Engineer: The target is a bacterial dTDP-4-dehydrorhamnose 3,5-epimerase, with this sequence: MEFKETELCGLYVIKPDVFEDHRGFFVESYSQLKFKNAGIETVFVQDNHSRSVESGVLRGLHFQKPPYAQSKLLRVIRGAVYDVVVDLRKGSPTFGQWRGFELTEKNFLMLYVPKGFAHGFCTLQPGTEVQYKVDAFYTPESESGVIWNDPYLNINWPVKEPILSKKDALLPVFDPEAY

The starting design is a 69-residue minibinder: RPLTPSEAYAERYADVGSKNLVVRARREGLTDDETIRLFREYARLNVKAEDFDRAMRLFRRLYAERRAQ

Predicted starting complex, target first:
Amino acid sequence: MEFKETELCGLYVIKPDVFEDHRGFFVESYSQLKFKNAGIETVFVQDNHSRSVESGVLRGLHFQKPPYAQSKLLRVIRGAVYDVVVDLRKGSPTFGQWRGFELTEKNFLMLYVPKGFAHGFCTLQPGTEVQYKVDAFYTPESESGVIWNDPYLNINWPVKEPILSKKDALLPVFDPEAY
Amino acid sequence: RPLTPSEAYAERYADVGSKNLVVRARREGLTDDETIRLFREYARLNVKAEDFDRAMRLFRRLYAERRAQ
């Protein structure tokens, strides 16, 4: 299992070991021991699963406010997404920067997102399924977000007119004074 | 005079909101009244009370322009 820290401190792209034969594949998608040896001691408490019917479905950008902030471990079990994170840690040298990653069922890549990031994704195929672990329970009153097409963040999404929920279409614009 | 930071925020919110809601209204067949009500609901949550009328005026203008293409 390979852990690659990105330019955004604490954000990791993770490649598991894939064991293939004529029947298919086996992956260890999470190992507390291997994560601990890489310096990730997060205790995940909830697993979530989503399926999106269409390509171009965009969910995000979301985060929960302290004390309910979440770290996330994401993987695509079917299809593909363009996964985006924004560093919202005030005082971070990369505050307000974003990174995007193609996560697919075929590349097996996983993304570990520490607390203090906004997160979202856009589906690249119909029927895409995302599974992710979190270290804090879903807390609706702490839900917050940043609008996907904020002109200062200027995220290079692969879709110009994504399919959004009502809420995600009208999330707040980026305000650096809010963090 | 230049906009205050909160006024600038409200105008950015209305601008982005009008872009997003034109797309949604076309896809889902929303009327203009339904679309304006949807924006008003979220503007009450996300824009300071003193800037609310500014956001609504700008949204109505930009939405109408963009809806007409």
């Amino acid at each position: 299992m390979e852990f690659k820290e990105t330019e955004l401190c604490g954000l990791y792209v993770i490649k598991p070991d894939v064991f293939e034969d004529h029947r298919g594949f086996f992956v260890e998608s999470y190992s507390q021991l291997k994560f601990k040896n890489a310096g990730i001691e997060t205790v995940f408490v909830q697993d979530n699963h989503s399926r999106s019917v269409e390509s171009g479905v965009l969910r995000g950008l979301h985060f929960q406010k302290p004390p309910y902030a979440q770290s996330k471990l994401l993987r695509v079990i079917r299809g593909a997404v363009y996964d985006v994170v924004v560093d919202l840690r005030k005082g971070s040298p990369t505050f307000g920067q974003w990174r995007g990653f193609e996560l697919t069922e075929k590349n097996f890549l996983m993304l570990y997102v520490p607390k203090g990031f906004a997160h979202g994704f856009c589906t690249l195929q119909p029927g895409t399924e995302v599974q992710y672990k979190v270290d804090a329970f879903y807390t609706p009153e702490s839900e917050s977000g940043v609008i996907w097409n904020d002109p200062y963040l200027n995220i290079n999404w692969p879709v110009k007119e994504p399919i959004l929920s009502k809420k995600d279409a009208l999330l707040p614009v980026f305000d650096p004074e809010a963090y | 005079r230049p906009l205050t930071p909160s006024e600038a925020y409200a105008e950015r919110y209305a601008d982005v909101g009008s872009k997003n809601l034109v797309v949604r209204a076309r896809r889902e067949g929303l009327t203009d009244d339904e679309t304006i009500r949807l924006f008003r609901e979220y503007a009450r949550l996300n824009v300071k009370a003193e800037d609310f009328d500014r956001a609504m005026r700008l949204f109505r203008r930009l939405y109408a322009e963009r809806r007409a293409q």

Where does it sit?

Analyst: Its first two helices cover target loops and a short helix, around Ile147 to Tyr152 and Glu161 to Asp175. All structures and outcomes here are inferred from computational predictions, with nothing measured.

Engineer: Should the Y13Q/N20Y/Y42H mutant be considered a downgrade from the start?

Analyst: Yes, a large predicted downgrade. Originally, binder Tyr13 and Tyr42 flank target Leu170, while binder Asn20 hydrogen-bonds to target Trp148, Asn149 and the Ala169 backbone. The mutant has no reliable placement. A bulky tyrosine may not fit Asn20's polar niche, but no single substitution can be blamed.

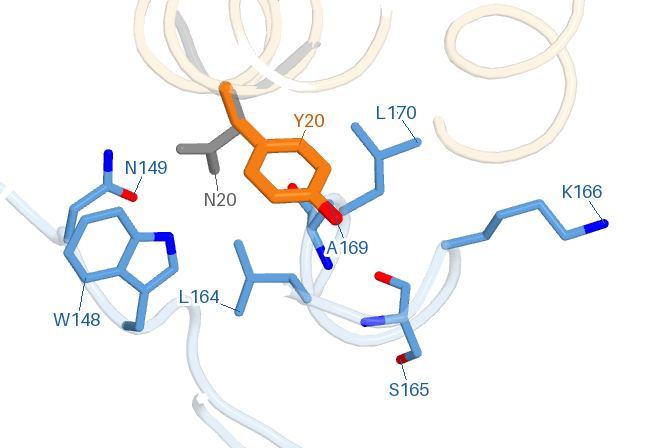
N20Y overlaid on the earlier pose, with the old side chain gray, the new one orange and target residues including Trp148, Asn149 and Ala169 blue. These views use one predicted model apiece and draw its polar contacts as dashes; the text counts only contacts that most of the models share.

Engineer: Is Y42F alone expected to enhance or reduce affinity?

Analyst: It is expected to reduce it sharply. Binder Tyr42, on helix 2, rests against target Lys167 and Leu170. Phenylalanine removes only the hydroxyl, yet the binding pose becomes uncertain. The contacts don't explain why.

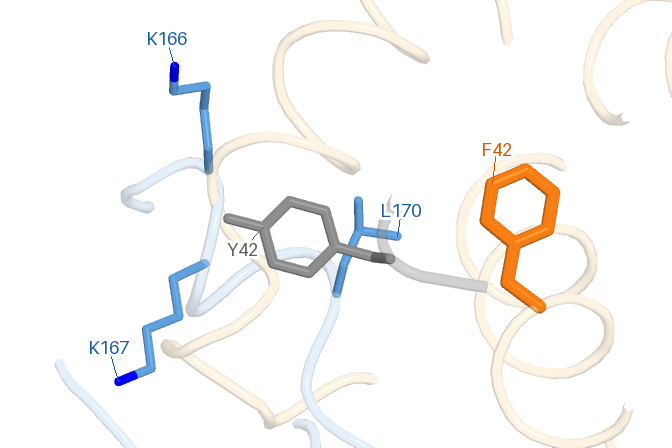
Y42F overlaid on the earlier pose, beside target Lys166, Lys167 and Leu170.

Engineer: Assume V16I/N20L/R27A is introduced. Is binding predicted to drop?

Analyst: Yes, it's predicted to drop steeply. Along binder helix 1, Val16 touches target Ile147 and Val173, Asn20 makes its hydrogen bonds, and Arg27 bonds to the backbone of target Glu161 and Pro162. Leucine and alanine side chains cannot form such bonds, which may be why no dependable pose emerges.

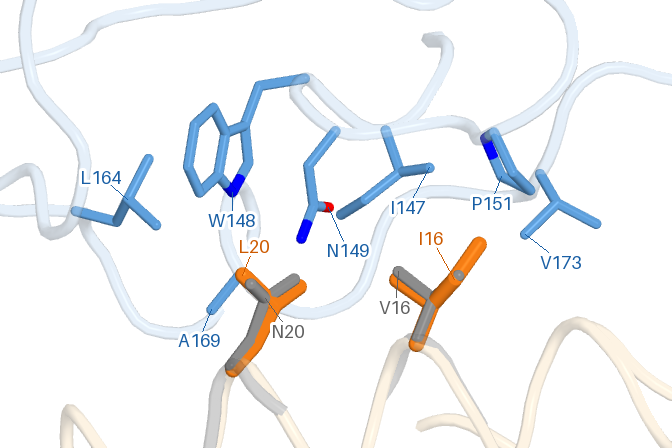
N20L and V16I overlaid on the earlier pose, near target Ile147, Trp148, Asn149 and Val173.

Engineer: Does F39L count as a downgrade?

Analyst: Yes, a severe one in the prediction. Binder Phe39, on helix 2, contacts target Leu170. The mutant cannot be placed with confidence; perhaps the smaller leucine leaves a gap there or between the binder's helices.

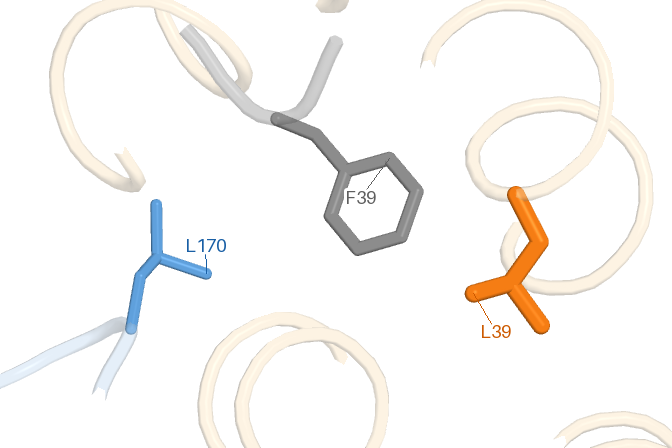
F39L overlaid on the earlier pose, with target Leu170.

Engineer: Would N46H be affinity-enhancing or affinity-reducing?

Analyst: It is expected to be enhancing, and this mutant becomes the running best. Binder Asn46, on helix 2, hydrogen-bonds to the target's Leu170 backbone and touches Pro172. Histidine keeps only the proline contact, and binder Arg27 leaves target Ile163. A flat ring may suit the proline surface, though the contacts alone don't account for the gain.

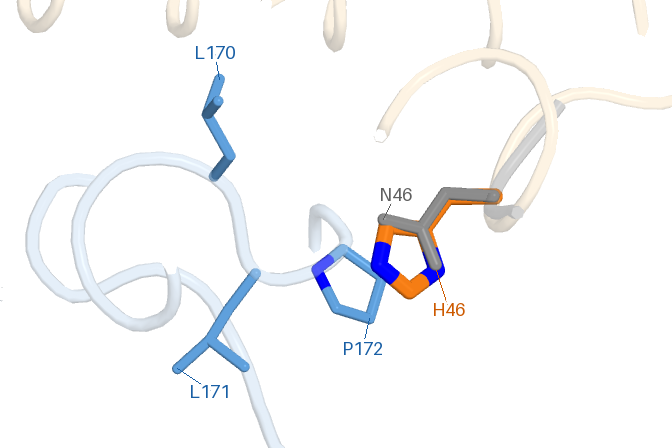
N46H beside target Leu170, Leu171 and Pro172.

Engineer: If P5R is added, is binding predicted to fall?

Analyst: Yes, it's predicted to fall a long way. Binder Pro5, early in helix 1, has no lasting target contact, and the arginine mutant has no trustworthy pose. The contacts offer no explanation.

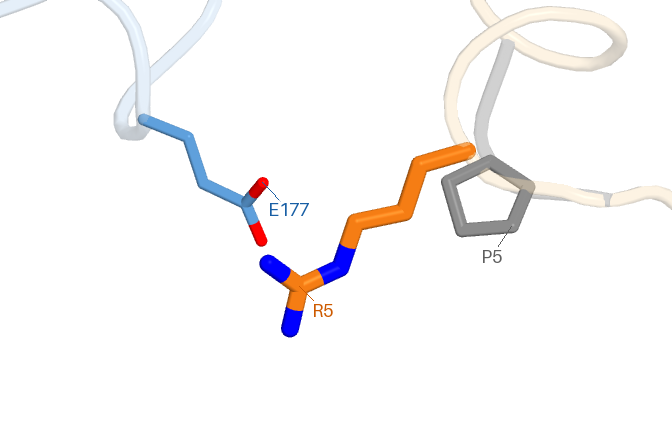
P5R overlaid on the earlier pose, with target Glu177.

Engineer: Is P5R/R24Q/Y42F a downgrade from the running best?

Analyst: No, a predicted upgrade, and all three substitutions are carried forward with His46. Binder Arg5 now forms a salt bridge with target Asp175 and touches Glu177, placing positive charge beside an acidic patch. Binder Gln24 keeps the arginine's hydrogen bond to the target's Leu164 backbone but leaves Lys166, which now pairs with binder Glu28. Binder Phe42 packs as the tyrosine did, and Arg27 regains target Ile163.

Removing a positive charge near target Lys166 may help, but R24Q never appears alone, so the credit belongs to the combination. Since P5R and Y42F each fare badly alone, their effects seem to depend on context.

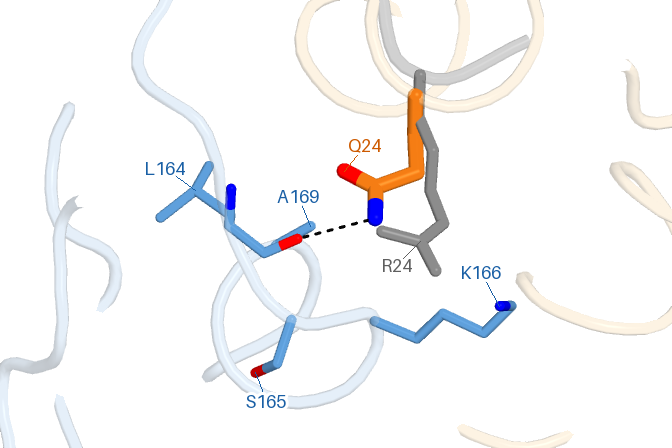
R24Q beside target Leu164, Ser165, Lys166 and Ala169.

Engineer: Is R5K/Y13N/F42L expected to raise or lower affinity?

Analyst: It is expected to lower it greatly. Lysine keeps the charge that binder Arg5 offers target Asp175, but with less reach, and the other substitutions remove both rings flanking target Leu170. Lost packing is a plausible cause, though the mutant's pose is too uncertain to tell.

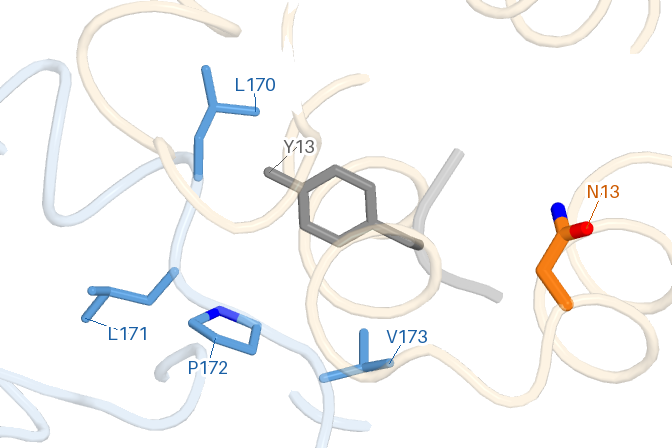
Y13N overlaid on the earlier pose, along target Leu170 to Val173.

Engineer: Suppose Y13R is made. Does predicted binding drop?

Analyst: Yes, predicted binding drops heavily. Binder Tyr13, on helix 1, hydrogen-bonds to the target's Leu170 backbone and lies against Leu170, Pro172 and Val173. Arginine bonds to the backbone of both Leu170 and Leu171 but packs only against Pro172. Extra hydrogen bonding apparently cannot replace a ring on this nonpolar patch.

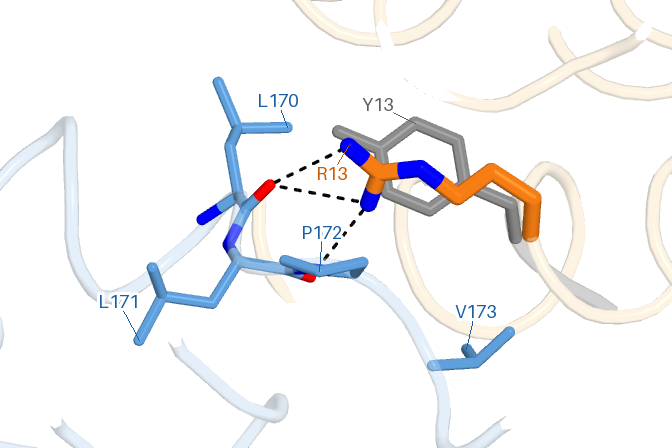
Y13R with target Leu170, Leu171, Pro172 and Val173.

Engineer: Should N20T be regarded as a downgrade?

Analyst: Yes, a major predicted downgrade. Threonine retains binder Asn20's hydrogen bonds to target Trp148 and Asn149 and still touches Ala169, but loses the bond to that residue's backbone. Binder Tyr13 also stops packing against target Leu170. The asparagine amide probably bridges the two target segments in a way the shorter threonine cannot.

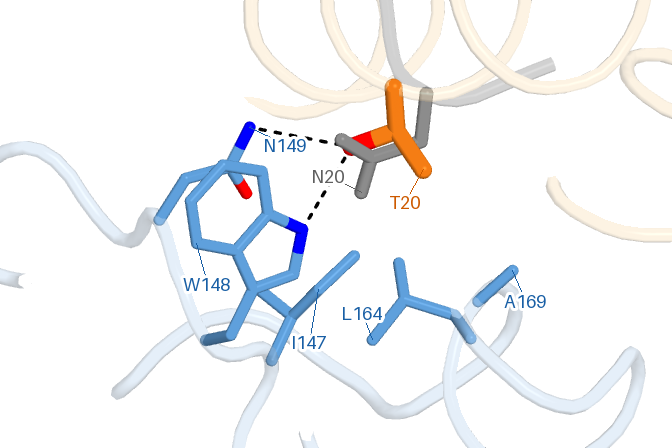
N20T among target Trp148, Asn149 and Ala169.

Engineer: Is Y9F/Y13D/F42R likely to enhance affinity or reduce it?

Analyst: A large reduction is expected. Binder Phe9 keeps the tyrosine's contacts with target Val173 and Asp175, but binder Asp13 only grazes target Pro172 and Val173. Binder Arg42 gives up target Lys167 and bonds to the backbone of Leu170 and Leu171, while binder Asn20 loses target Ala169. Replacing rings with charges around a leucine likely costs more than the new bonds return.

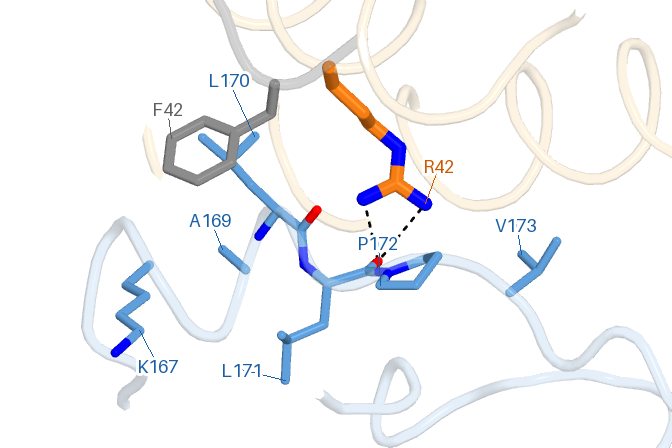
F42R near target Lys167, Leu170 and Leu171.

Engineer: With R5I/R27W/E28G, is binding predicted to drop?

Analyst: Yes, it's predicted to drop. Binder Ile5 and Gly28 make no stable target contact, so the salt bridges to target Asp175 and Lys166 vanish. Binder Trp27 lies against target Pro162 and Ile163 without arginine's backbone bonds. A new salt bridge from binder Arg26 to target Glu161 seems not to cover those losses.

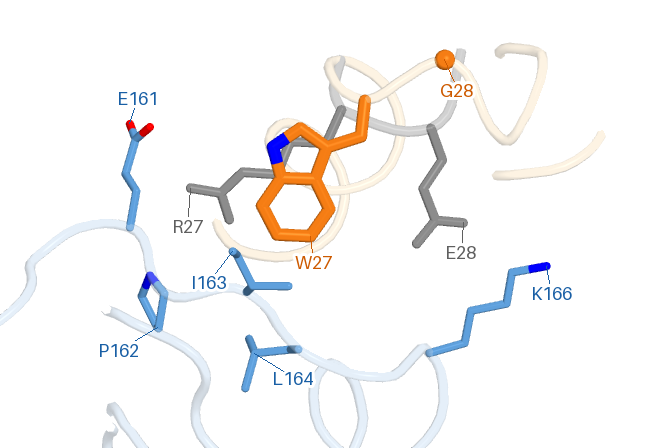
R27W and E28G with target Glu161, Pro162, Ile163 and Lys166.

Engineer: Would Y13F be a downgrade?

Analyst: No, it is predicted to be essentially a lateral move, so the running best keeps Tyr13. Phenylalanine still covers target Leu170 and Pro172, though it loses Val173 and the hydrogen bond to the Leu170 backbone. Binder His46 now makes that bond. This suggests that the ring matters more than its hydroxyl.

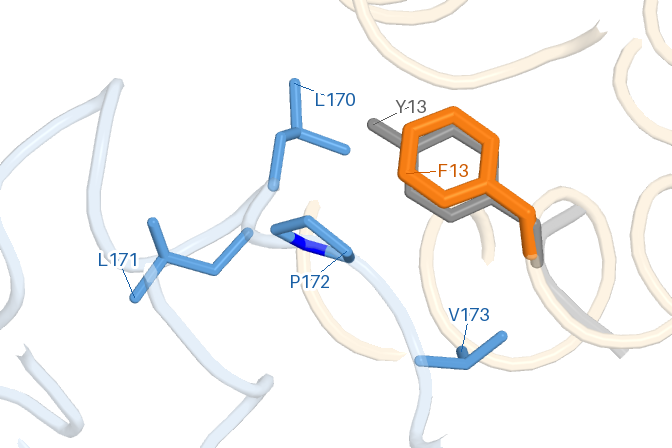
Y13F beside target Leu170, Pro172 and Val173.

Engineer: Which way is N20M/E28Y/F42Q expected to move affinity?

Analyst: It is expected to move far downward. Methionine lacks binder Asn20's hydrogen-bonding amide, tyrosine lacks the charge that pairs with target Lys166, and glutamine puts a polar group beside target Leu170. Any of these could contribute, and there is no credible pose to inspect.

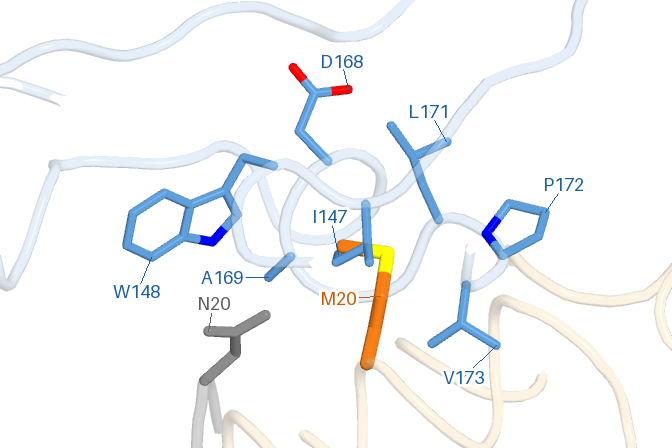
N20M overlaid on the earlier pose, near target Ile147, Trp148 and Ala169.

Engineer: Assume Y13V is introduced. Is binding predicted to weaken?

Analyst: Yes, it's predicted to weaken. Binder Val13 loses target Leu170 and Pro172 and only brushes Val173. Binder Phe42 trades target Lys167 for Leu171 and Pro172, and binder Asn20 loses its bond to target Ala169. Valine is nonpolar but seems too short to stand in for the ring.

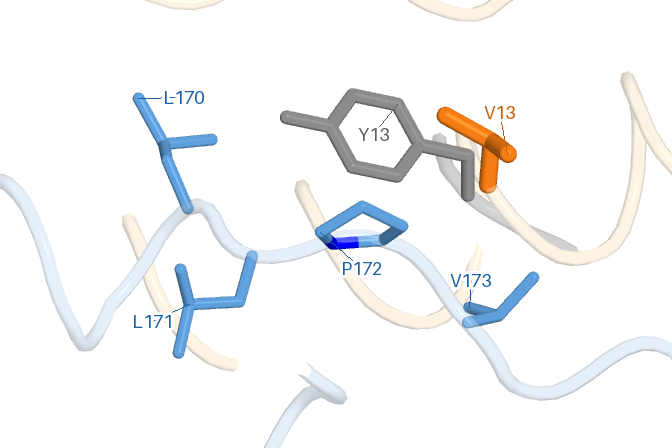
Y13V along target Leu170 to Val173.

Engineer: On the current running best, is F39L a downgrade?

Analyst: Yes, again a large predicted downgrade. Binder Phe39 now has only marginal contact with target Leu170, yet leucine leaves the pose unresolved. So little contact doesn't explain the loss; the ring may instead support the binder's own fold.

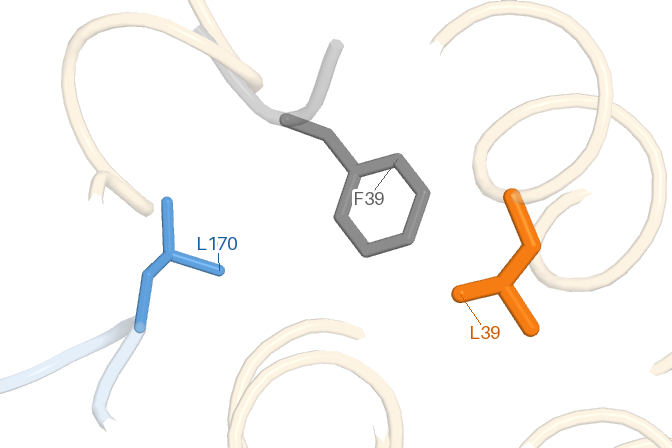
F39L overlaid on the earlier pose, next to target Leu170.

Engineer: Is the reversion H46N expected to enhance or reduce affinity?

Analyst: It is expected to reduce it strongly. Binder His46 rests on target Pro172, and restoring asparagine gives no reliable complex. Histidine is thus favored in both backgrounds, consistent with useful packing of ring against ring.

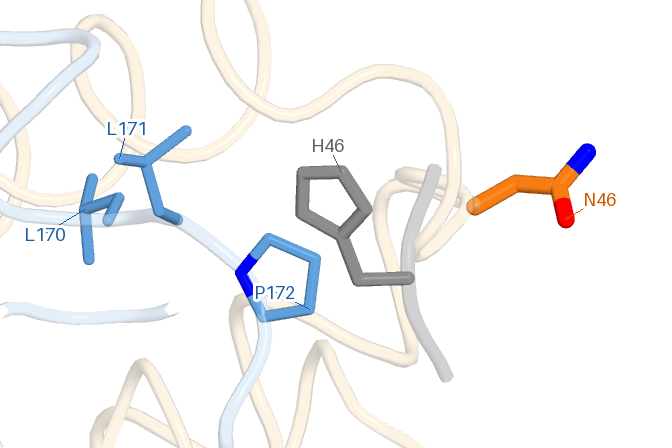
H46N overlaid on the earlier pose, beside target Leu170, Leu171 and Pro172.

Engineer: Which design is best overall?

Analyst: P5R/R24Q/Y42F/N46H, which has a confidently modelled interface and is predicted to bind far better than the start: RPLTRSEAYAERYADVGSKNLVVQARREGLTDDETIRLFREFARLHVKAEDFDRAMRLFRRLYAERRAQ

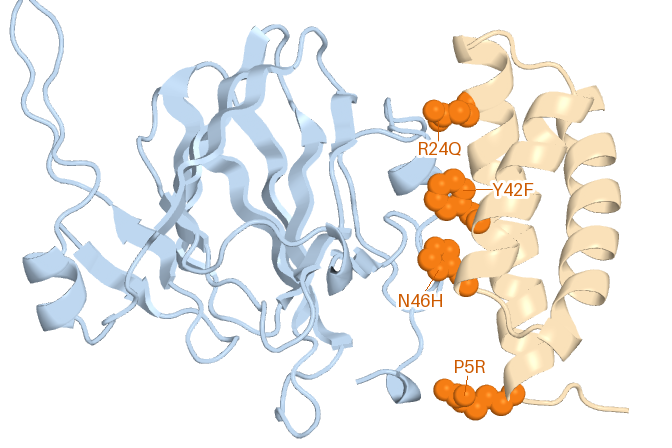
The final complex, with the target pale blue, the binder pale orange and the side chains changed by P5R/R24Q/Y42F/N46H as orange spheres.

Engineer: What does this target want from a binder?

Analyst: The predictions favor rings around target Leu170 and Pro172: tyrosine or phenylalanine at binder position 13, phenylalanine at 39 and histidine at 46. Phe42 joins them, but is favored only in the company of Arg5 and Gln24. Binder Tyr9, Arg12 and Val16 cover target Val173, while binder Leu21 and Leu38 complete the enclosure of Leu170.

They also favor asparagine at binder position 20, linking target Trp148, Asn149 and Ala169. At the edges, binder Gln24 and Arg27 hydrogen-bond to the target backbone, and binder Arg5 and Glu28 complement the charges of target Asp175 and Lys166.

The predictions argue against small or charged side chains at binder position 13, replacing Asn20, shrinking Phe39, and stripping the edge salt bridges and backbone bonds together. On the nonpolar patch, they favor keeping aromatic packing over adding hydrogen bonds.